Researcher: The target is the DUF1413 domain-containing protein from Lactococcus lactis.

Target sequence: MAKIINITFTDLQYEELAERAGSSTIQEYLINKEFPEEHYSKILNKILSEVEKVDVNSSFTLKNILKEDWEKIPTGLRMSLGKNFYKRVQNGEIYNVSFKEKDVNNTTWYQKVKE

Starting minibinder: DEIEENEKKLKEYIEDSLERAVKSNDDDDDIEGELEVINVLDELIEEVKELVRENKISNKFADKSLDDLEMARSVFKFFVRELKEKEEEEENQ

Co-folded model of the target and the binder:
């Protein structure tokens, strides 16, 4: 069961945290900083959920299936997700997904395939 | 102004360094490859710390950069643990 606490920040603390958080909420930023493995796992699970929704024979990238959430992810984690997802696809761990190509910008494209 | 330029250069350097490290290990799914990325992350962390000590980047920029790098480092350490657990499971079968 989730727990809720109230936290009071000074104006300066709030401004600093809001700037660090960027497009994320301060709450999201603080939690993700303290629990980065959990954050990574949640993003990966979100990717897998969105991949299930992709139509057969359609192509996708991690960026386009995560949409706005992609921009909230720090660069190092984006690269971690990319490497991990690619390895899972190549090892047959992501059902009904195959590698398609890397485009001219080095973006990896995958394709949803038939069972 | 000079600090802002240094911050832009550091951000680009971090992104380029991580991209090269991650892509150079794409072919192999092994612990040594993941440890090499962790080594690059450790080097980048020390670089950020040195630049802020030399007043070449702001404390605010350094704090955010270190947060991002430490989060990435934690995730790659998690990868290493998963790979070690996978090897142990295969040995026990």
């Amino acid at each position: 069961m989730a727990k809720i606490i109230n936290i009071t920040f000074t104006d300066l603390q709030y401004e600093e945290l809001a700037e660090r958080a960027g497009s994320s909420t301060i709450q999201e930023y603080l939690i993700n900083k303290e629990f980065p493995e959990e954050h990574y796992s949640k993003i990966l699970n979100k990717i897998l959920s969105e991949v299930e929704k992709v139509d057969v024979n359609s192509s996708f990238t991690l960026k386009n299936i995560l949409k706005e959430d992609w921009e909230k992810i720090p660069t190092g984690l984006r690269m971690s997700l990319g490497k991990n997802f690619y390895k899972r696809v190549q090892n047959g761990e992501i059902y009904n997904v195959s590698f398609k190509e890397k485009d001219v910008n080095n973006t990896t494209w995958y394709q949803k395939v038939k069972e | 102004d000079e600090i802002e330029e240094n911050e832009k250069k550091l951000k680009e350097y971090i992104e380029d360094s991580l991209e090269r490290a991650v892509k150079s290990n794409d072919d192999d799914d092994d612990i040594e490859g993941e440890l090499e990325v962790i080594n690059v992350l450790d080097e980048l962390i020390e670089e950020v710390k040195e630049l802020v000590r030399e007043n070449k980047i702001s404390n605010k920029f350094a704090d955010k950069s270190l947060d991002d790098l430490e989060m990435a480092r934690s995730v790659f350490k998690f990868f290493v643990r998963e790979l070690k657990e996978k090897e142990e499971e295969e040995e026990n079968q």

Modeller: All structures and outcomes here are model predictions, untested by experiment.

Researcher: The first trial makes L18F+D28E+K64Q in the binder. How does it fare?

Modeller: It ranks about the same, so the start remains the working design. In helix 1, Leu18 rests against the target's Met79, and the larger Phe also reaches Gly76. Loop position 28 has no steady partner either way. In helix 3, Gln64 drops the lysine's hydrogen bond to the backbone of target Arg20, and binder Asp67 loses its salt bridge to that arginine. Gains and losses may cancel.

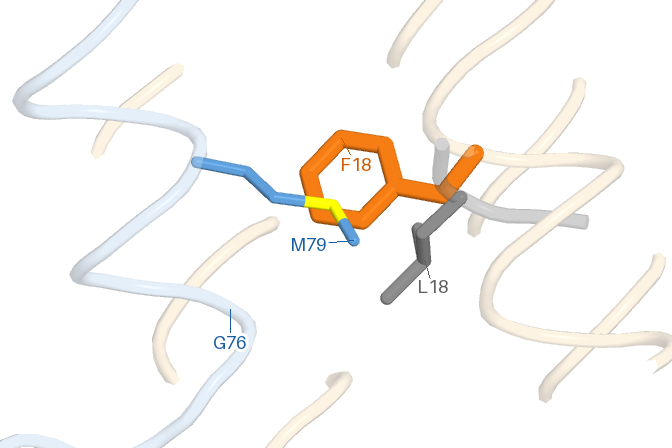
L18F beside target Gly76 and Met79, with the old side chain gray, the new one orange and target residues blue. Each close-up shows one of several predicted models, with close polar atoms joined by dashes; the text counts only contacts that most of the models share.

Researcher: What about D67W+F76S+F79N, all in helix 3?

Modeller: That ranks worse, and the model cannot place the binder reliably. Asp67 had salt bridges to the target's Arg20 and Lys33 and a hydrogen bond to Tyr29. Phe76 lay against target Ser80, and Phe79 against Tyr40 and Ser80. Removing both a well-paired charge and aromatic surface is plausibly costly, but no single swap can be blamed.

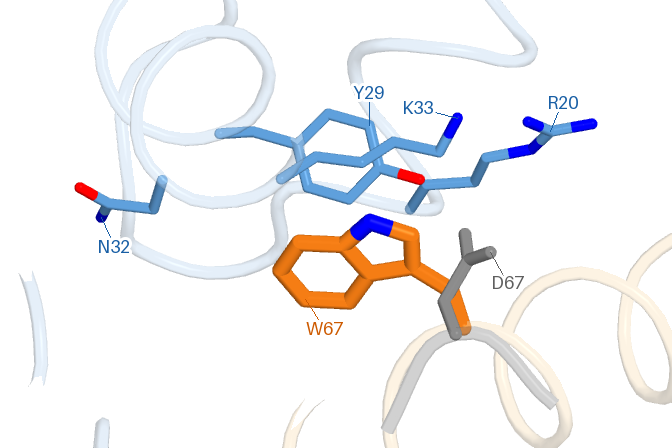
D67W with target Arg20, Tyr29, Asn32 and Lys33.

Researcher: And F78I on its own?

Modeller: Predicted affinity is essentially unchanged. Ile lies against the target's Glu37 as Phe did, so this helix 3 contact seems not to need a ring.

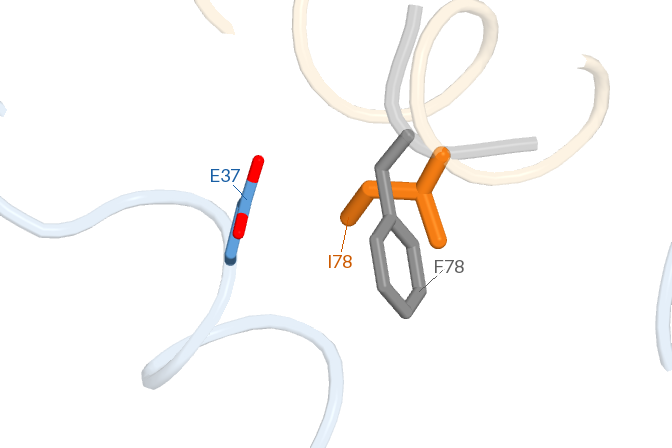
F78I with target Glu37.

Researcher: What does L18V do?

Modeller: The ranking holds steady. The shorter Val only grazes the target's Gly76 and Met79, giving up leucine's closer fit against Met79. That fit apparently contributes little.

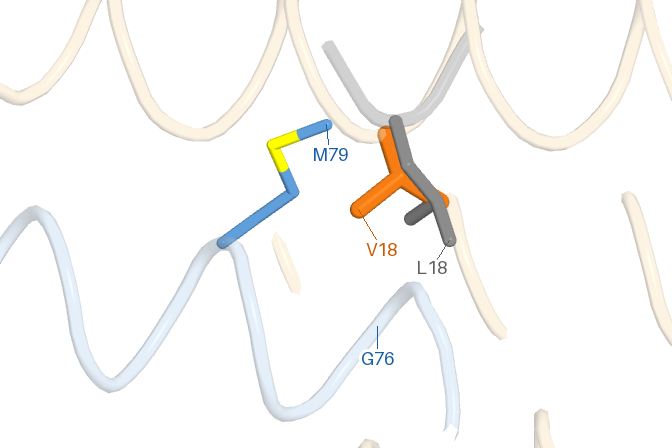
L18V with target Gly76 and Met79.

Researcher: How about K23R, in helix 1?

Modeller: By the model, it is about as likely to bind. Lys23 only brushes the target's Asn106. Arg keeps the positive charge and comes near target Lys102, a potential repulsion with no evident cost.

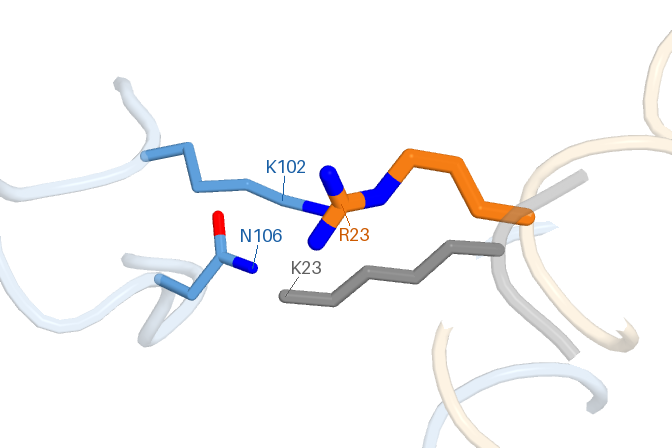
K23R with target Lys102 and Asn106.

Researcher: What comes of D68E?

Modeller: It ranks level with the working design. Both acids lean on the target's Pro74 from helix 3, so the extra methylene seems to add nothing.

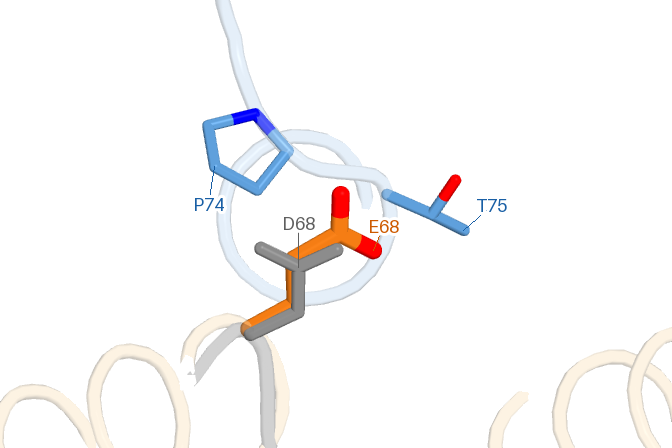
D68E with target Pro74 and Thr75.

Researcher: And V22D+D29E+D68Y?

Modeller: The model finds this less likely to bind, and settles on no convincing arrangement. Val22, in helix 1, had sat against the target's Met79 and Lys83. Loop residue Asp29 had paired with target Lys87, and Asp68 had touched Pro74. A charge pressed against methionine could be unfavorable, as could a bulky ring at 68, but the trial doesn't separate them.

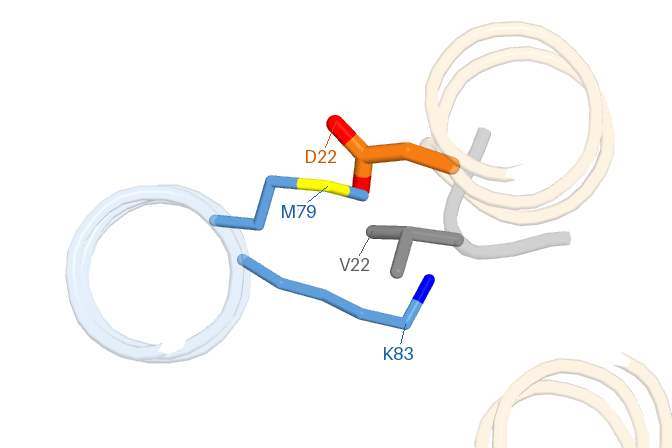
V22D with target Met79 and Lys83.

Researcher: What happens with N25D, at the end of helix 1?

Modeller: Predicted affinity stays about where it was. Asn25 skims the target's Lys83 and Lys87, whereas Asp sits against Lys83 and forms a salt bridge. Such pairs often yield little, because both charges must shed some water.

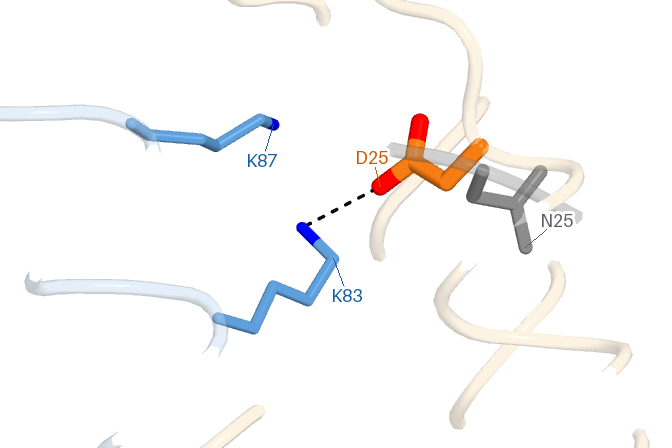
N25D with target Lys83 and Lys87.

Researcher: And D29S, in the loop?

Modeller: Its rank is much the same. Ser gives up the salt bridge to the target's Lys87 and finds no lasting partner, so that bridge looks dispensable.

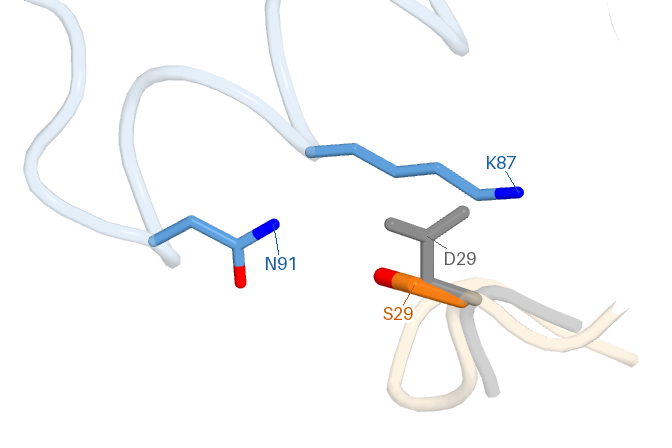
D29S with target Lys87 and Asn91.

Researcher: How does E15N do?

Modeller: It makes no real difference to the ranking. Glu and Asn both reach only lightly from helix 1 toward the target's Thr75 and Met79, leaving little contact for the swap to alter.

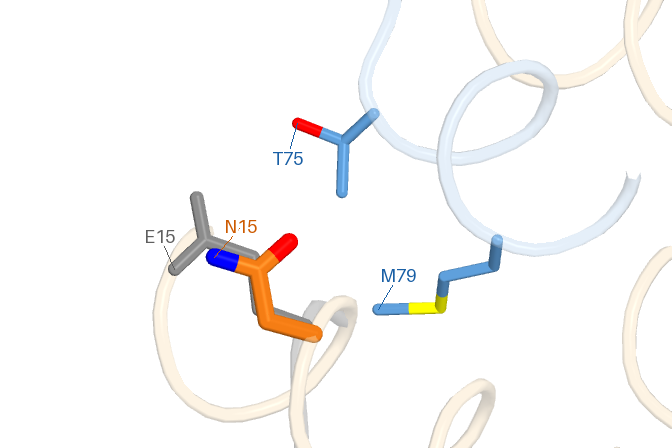
E15N with target Thr75 and Met79.

Researcher: What about F76W, on the still unchanged starting sequence?

Modeller: Predicted affinity increases, and this becomes the working design. Phe76 touched the target's Ser80, while Trp spans Ser80 and Lys83. The broader indole probably covers more of that helix, including the lysine's hydrocarbon stem. Nearby binder residues shift too: Phe78 gains target Tyr40, Phe79 moves from Tyr40 and Ser80 to Lys83 and Lys87, and Met71 leaves Pro74.

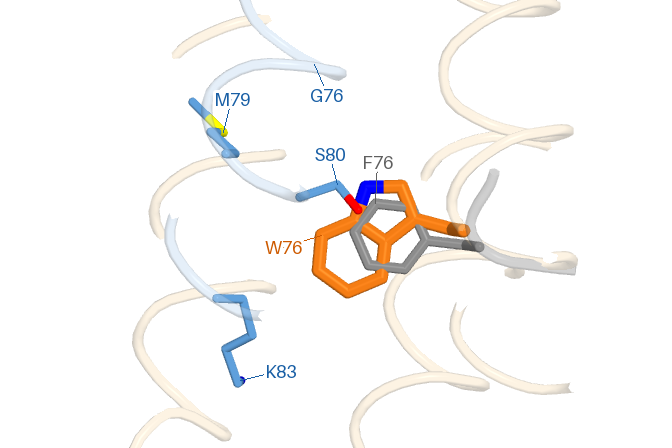
F76W with target Gly76, Met79, Ser80 and Lys83.

Researcher: What does D27R+M71H+V75I do on top of that?

Modeller: It ranks far worse, with no trustworthy model of the complex. Loop residue Asp27 had only grazed the target's Tyr86. In helix 3, Met71 had nestled against target Lys33 and Pro36, and Val75 against Pro36, Tyr40 and Leu77. This largely nonpolar patch may not accept a polar ring or extra branched bulk, though the charge reversal at 27 could also contribute.

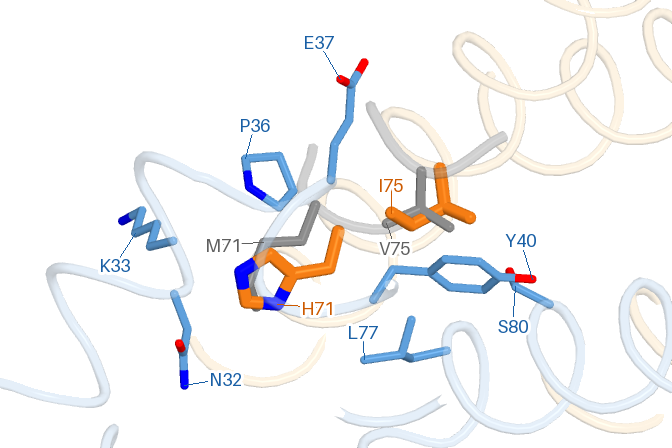
M71H and V75I with target Asn32, Lys33, Pro36, Glu37, Tyr40, Leu77 and Ser80.

Researcher: And E15D+K49E+F78M?

Modeller: This one ranks better, and all three swaps join Trp76 in the working design. Asp15 settles against the target's Thr75, where Glu only brushed Met79, and binder Lys11 gains a hydrogen bond to Thr75. Position 49, in helix 2, has no steady target contact before or after. Flexible Met78 keeps phenylalanine's contacts with target Glu37 and Tyr40. Salt bridges shift as well: binder Asp29 gains one with Lys87, while Asp26 and Asp63 lose theirs with Lys102 and Arg20. A closer fit at Thr75 may help, but the credit belongs to the set.

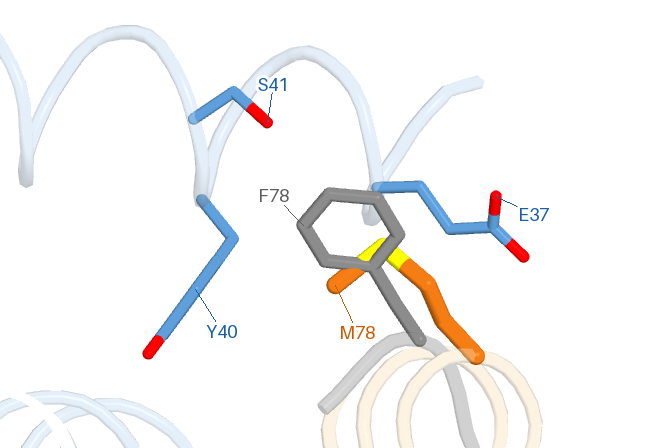
F78M with target Glu37, Tyr40 and Ser41.

Researcher: How does E34D+D67S+S74D compare?

Modeller: By the model, it is far less likely to bind. In helix 2, Asp34 keeps glutamate's salt bridge to the target's Lys83. Ser67 retains the hydrogen bond to target Tyr29 and contact with Lys33, but loses the bridge to Arg20, although binder Asp63 regains one. Asp74 touches target Pro36 as Ser did, placing a charge against a nonpolar ring. Binder Met71 also slips off Asn32 and Leu77. The altered charges at 67 and 74 are suspects, but neither is isolated.

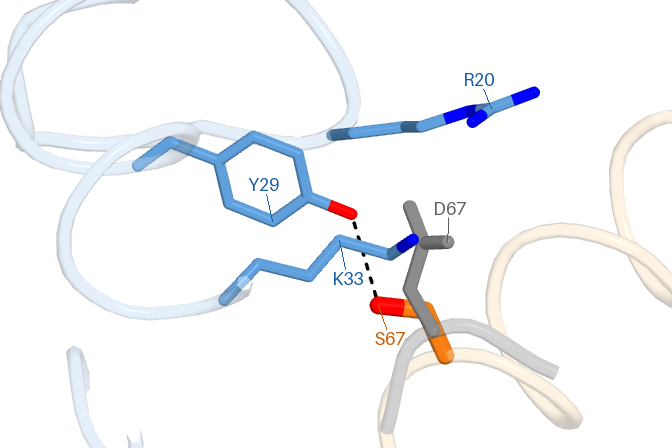
D67S with target Arg20, Tyr29 and Lys33.

Researcher: What about E19D, in the binder's helix 1?

Modeller: There is no appreciable change in predicted affinity. The shorter Asp loses the hydrogen bond to the target's Asn106 and just skims Met79. Binder Met71 again leaves Asn32 and Leu77, so that loss alone is unlikely to explain the previous result.

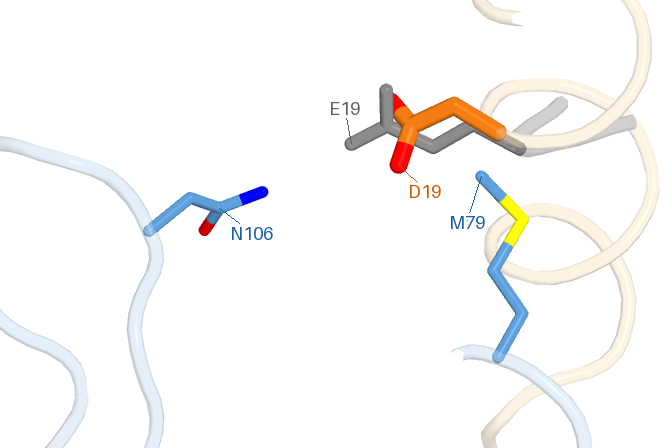
E19D with target Met79 and Asn106.

Researcher: And K11Y+E19P+F79I?

Modeller: Predicted affinity decreases. Tyr11 loses lysine's hydrogen bond to the target's Thr75. Pro19 trades the bond to Asn106 for contact with Met79, and Ile79 hardly reaches target Tyr40 and Ser80, which Phe covered. Binder Asp29 and Lys64 also lose contacts with Lys87 and Arg20. Proline lacks the backbone NH that a helix needs, so strain in helix 1 may add to the thinner packing.

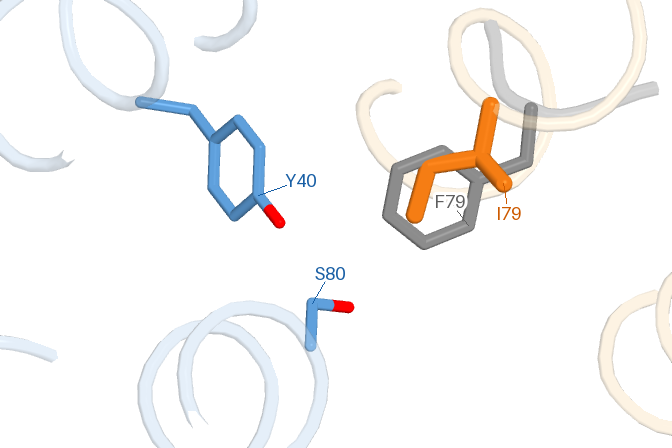
F79I with target Tyr40 and Ser80.

Researcher: What is the result of A72D+M78Q+F79Y, all in helix 3?

Modeller: It ranks on a par with the working design and isn't kept. Ala72 touched the target's Gly76, while Asp lies against Gly76 and Leu77 and hydrogen-bonds to their backbone. Gln78 keeps target Glu37 but loses Tyr40. Tyr79 exchanges Tyr40 and Ser80 for a hydrogen bond to Lys87, and binder Trp76 loses Lys83. New polar contacts may offset the lost packing.

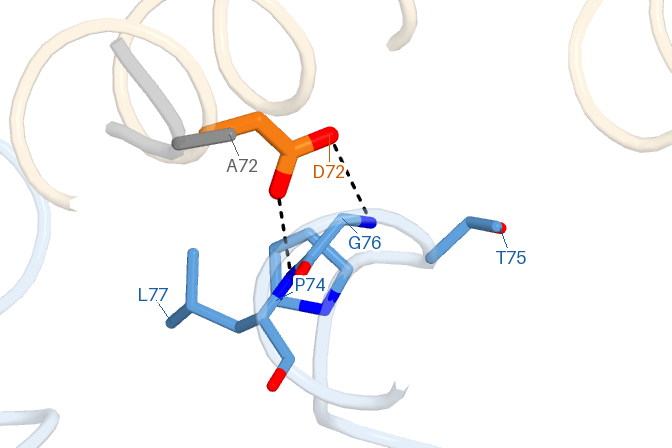
A72D with target Pro74, Thr75, Gly76 and Leu77.

Researcher: How does K60V fare?

Modeller: The model rates it more likely to bind, so Val60 enters the working design. Lys60, early in helix 3, lay against the target's Glu19 and formed a salt bridge with it. Val gives up the bridge but fits against target Glu16, Glu19 and Arg20. Charged side chains have hydrocarbon stems, and covering them with a compact nonpolar group seems worth more here than the ion pair.

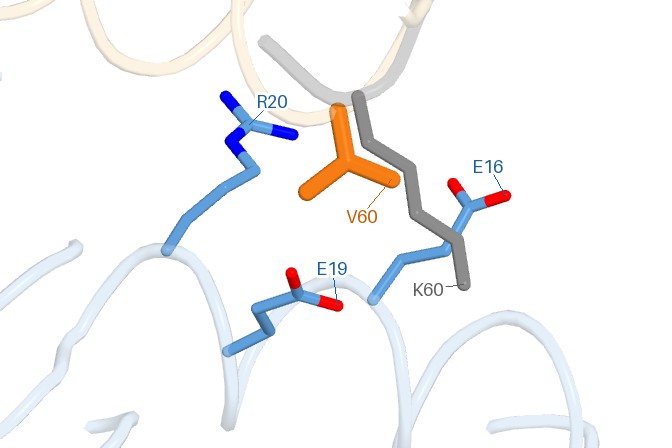
K60V with target Glu16, Glu19 and Arg20.

Researcher: And V22S?

Modeller: That ranks worse. Val22 sits snugly against the target's Met79, which the smaller, polar Ser scarcely reaches. As a lone swap, it points to nonpolar packing mattering here, consistent with the earlier trial containing V22D.

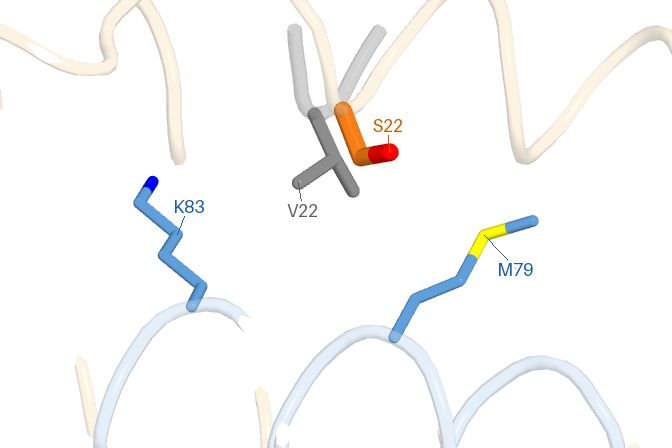
V22S with target Met79 and Lys83.

Researcher: Which design is best overall?

Modeller: The working design with E15D+K49E+K60V+F76W+F78M. It ranks far better than the start, and its interface is predicted with confidence.

Final sequence: DEIEENEKKLKEYIDDSLERAVKSNDDDDDIEGELEVINVLDELIEEVEELVRENKISNVFADKSLDDLEMARSVWKMFVRELKEKEEEEENQ

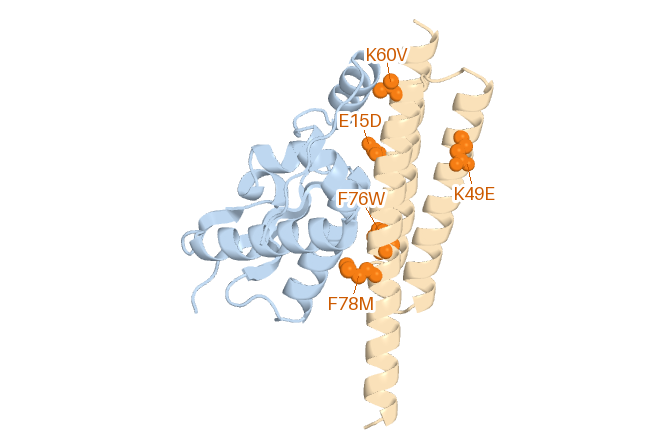
The whole final complex, with the target pale blue, the binder pale orange and side chains that differ from the start as orange spheres.

Researcher: What does this target want from a binder?

Modeller: The predictions favor well-fitted packing, mostly from helix 3. Single swaps give the clearest evidence: a broad Trp76 against the target's Ser80 and Lys83, a compact Val60 against its Glu16, Glu19 and Arg20, and, from helix 1, a nonpolar Val22 against its Met79.

Combined swaps suggest keeping nonpolar Met71 and Val75 around target Pro36 and Leu77, a small neutral residue at 74, a ring at 79, and acidic Asp67 facing target Arg20, Tyr29 and Lys33. Binder Lys11 and Asp15 offer hydrogen bonds to target Thr75, though their individual worth is unknown. Positions 18 and 78 tolerate several nonpolar side chains.

The predictions argue against a small polar residue at 22 and, less certainly, against proline within helix 1 or polar replacements in the central nonpolar patch. Adding or removing a peripheral salt bridge, as at binder positions 25 and 29, makes little predicted difference.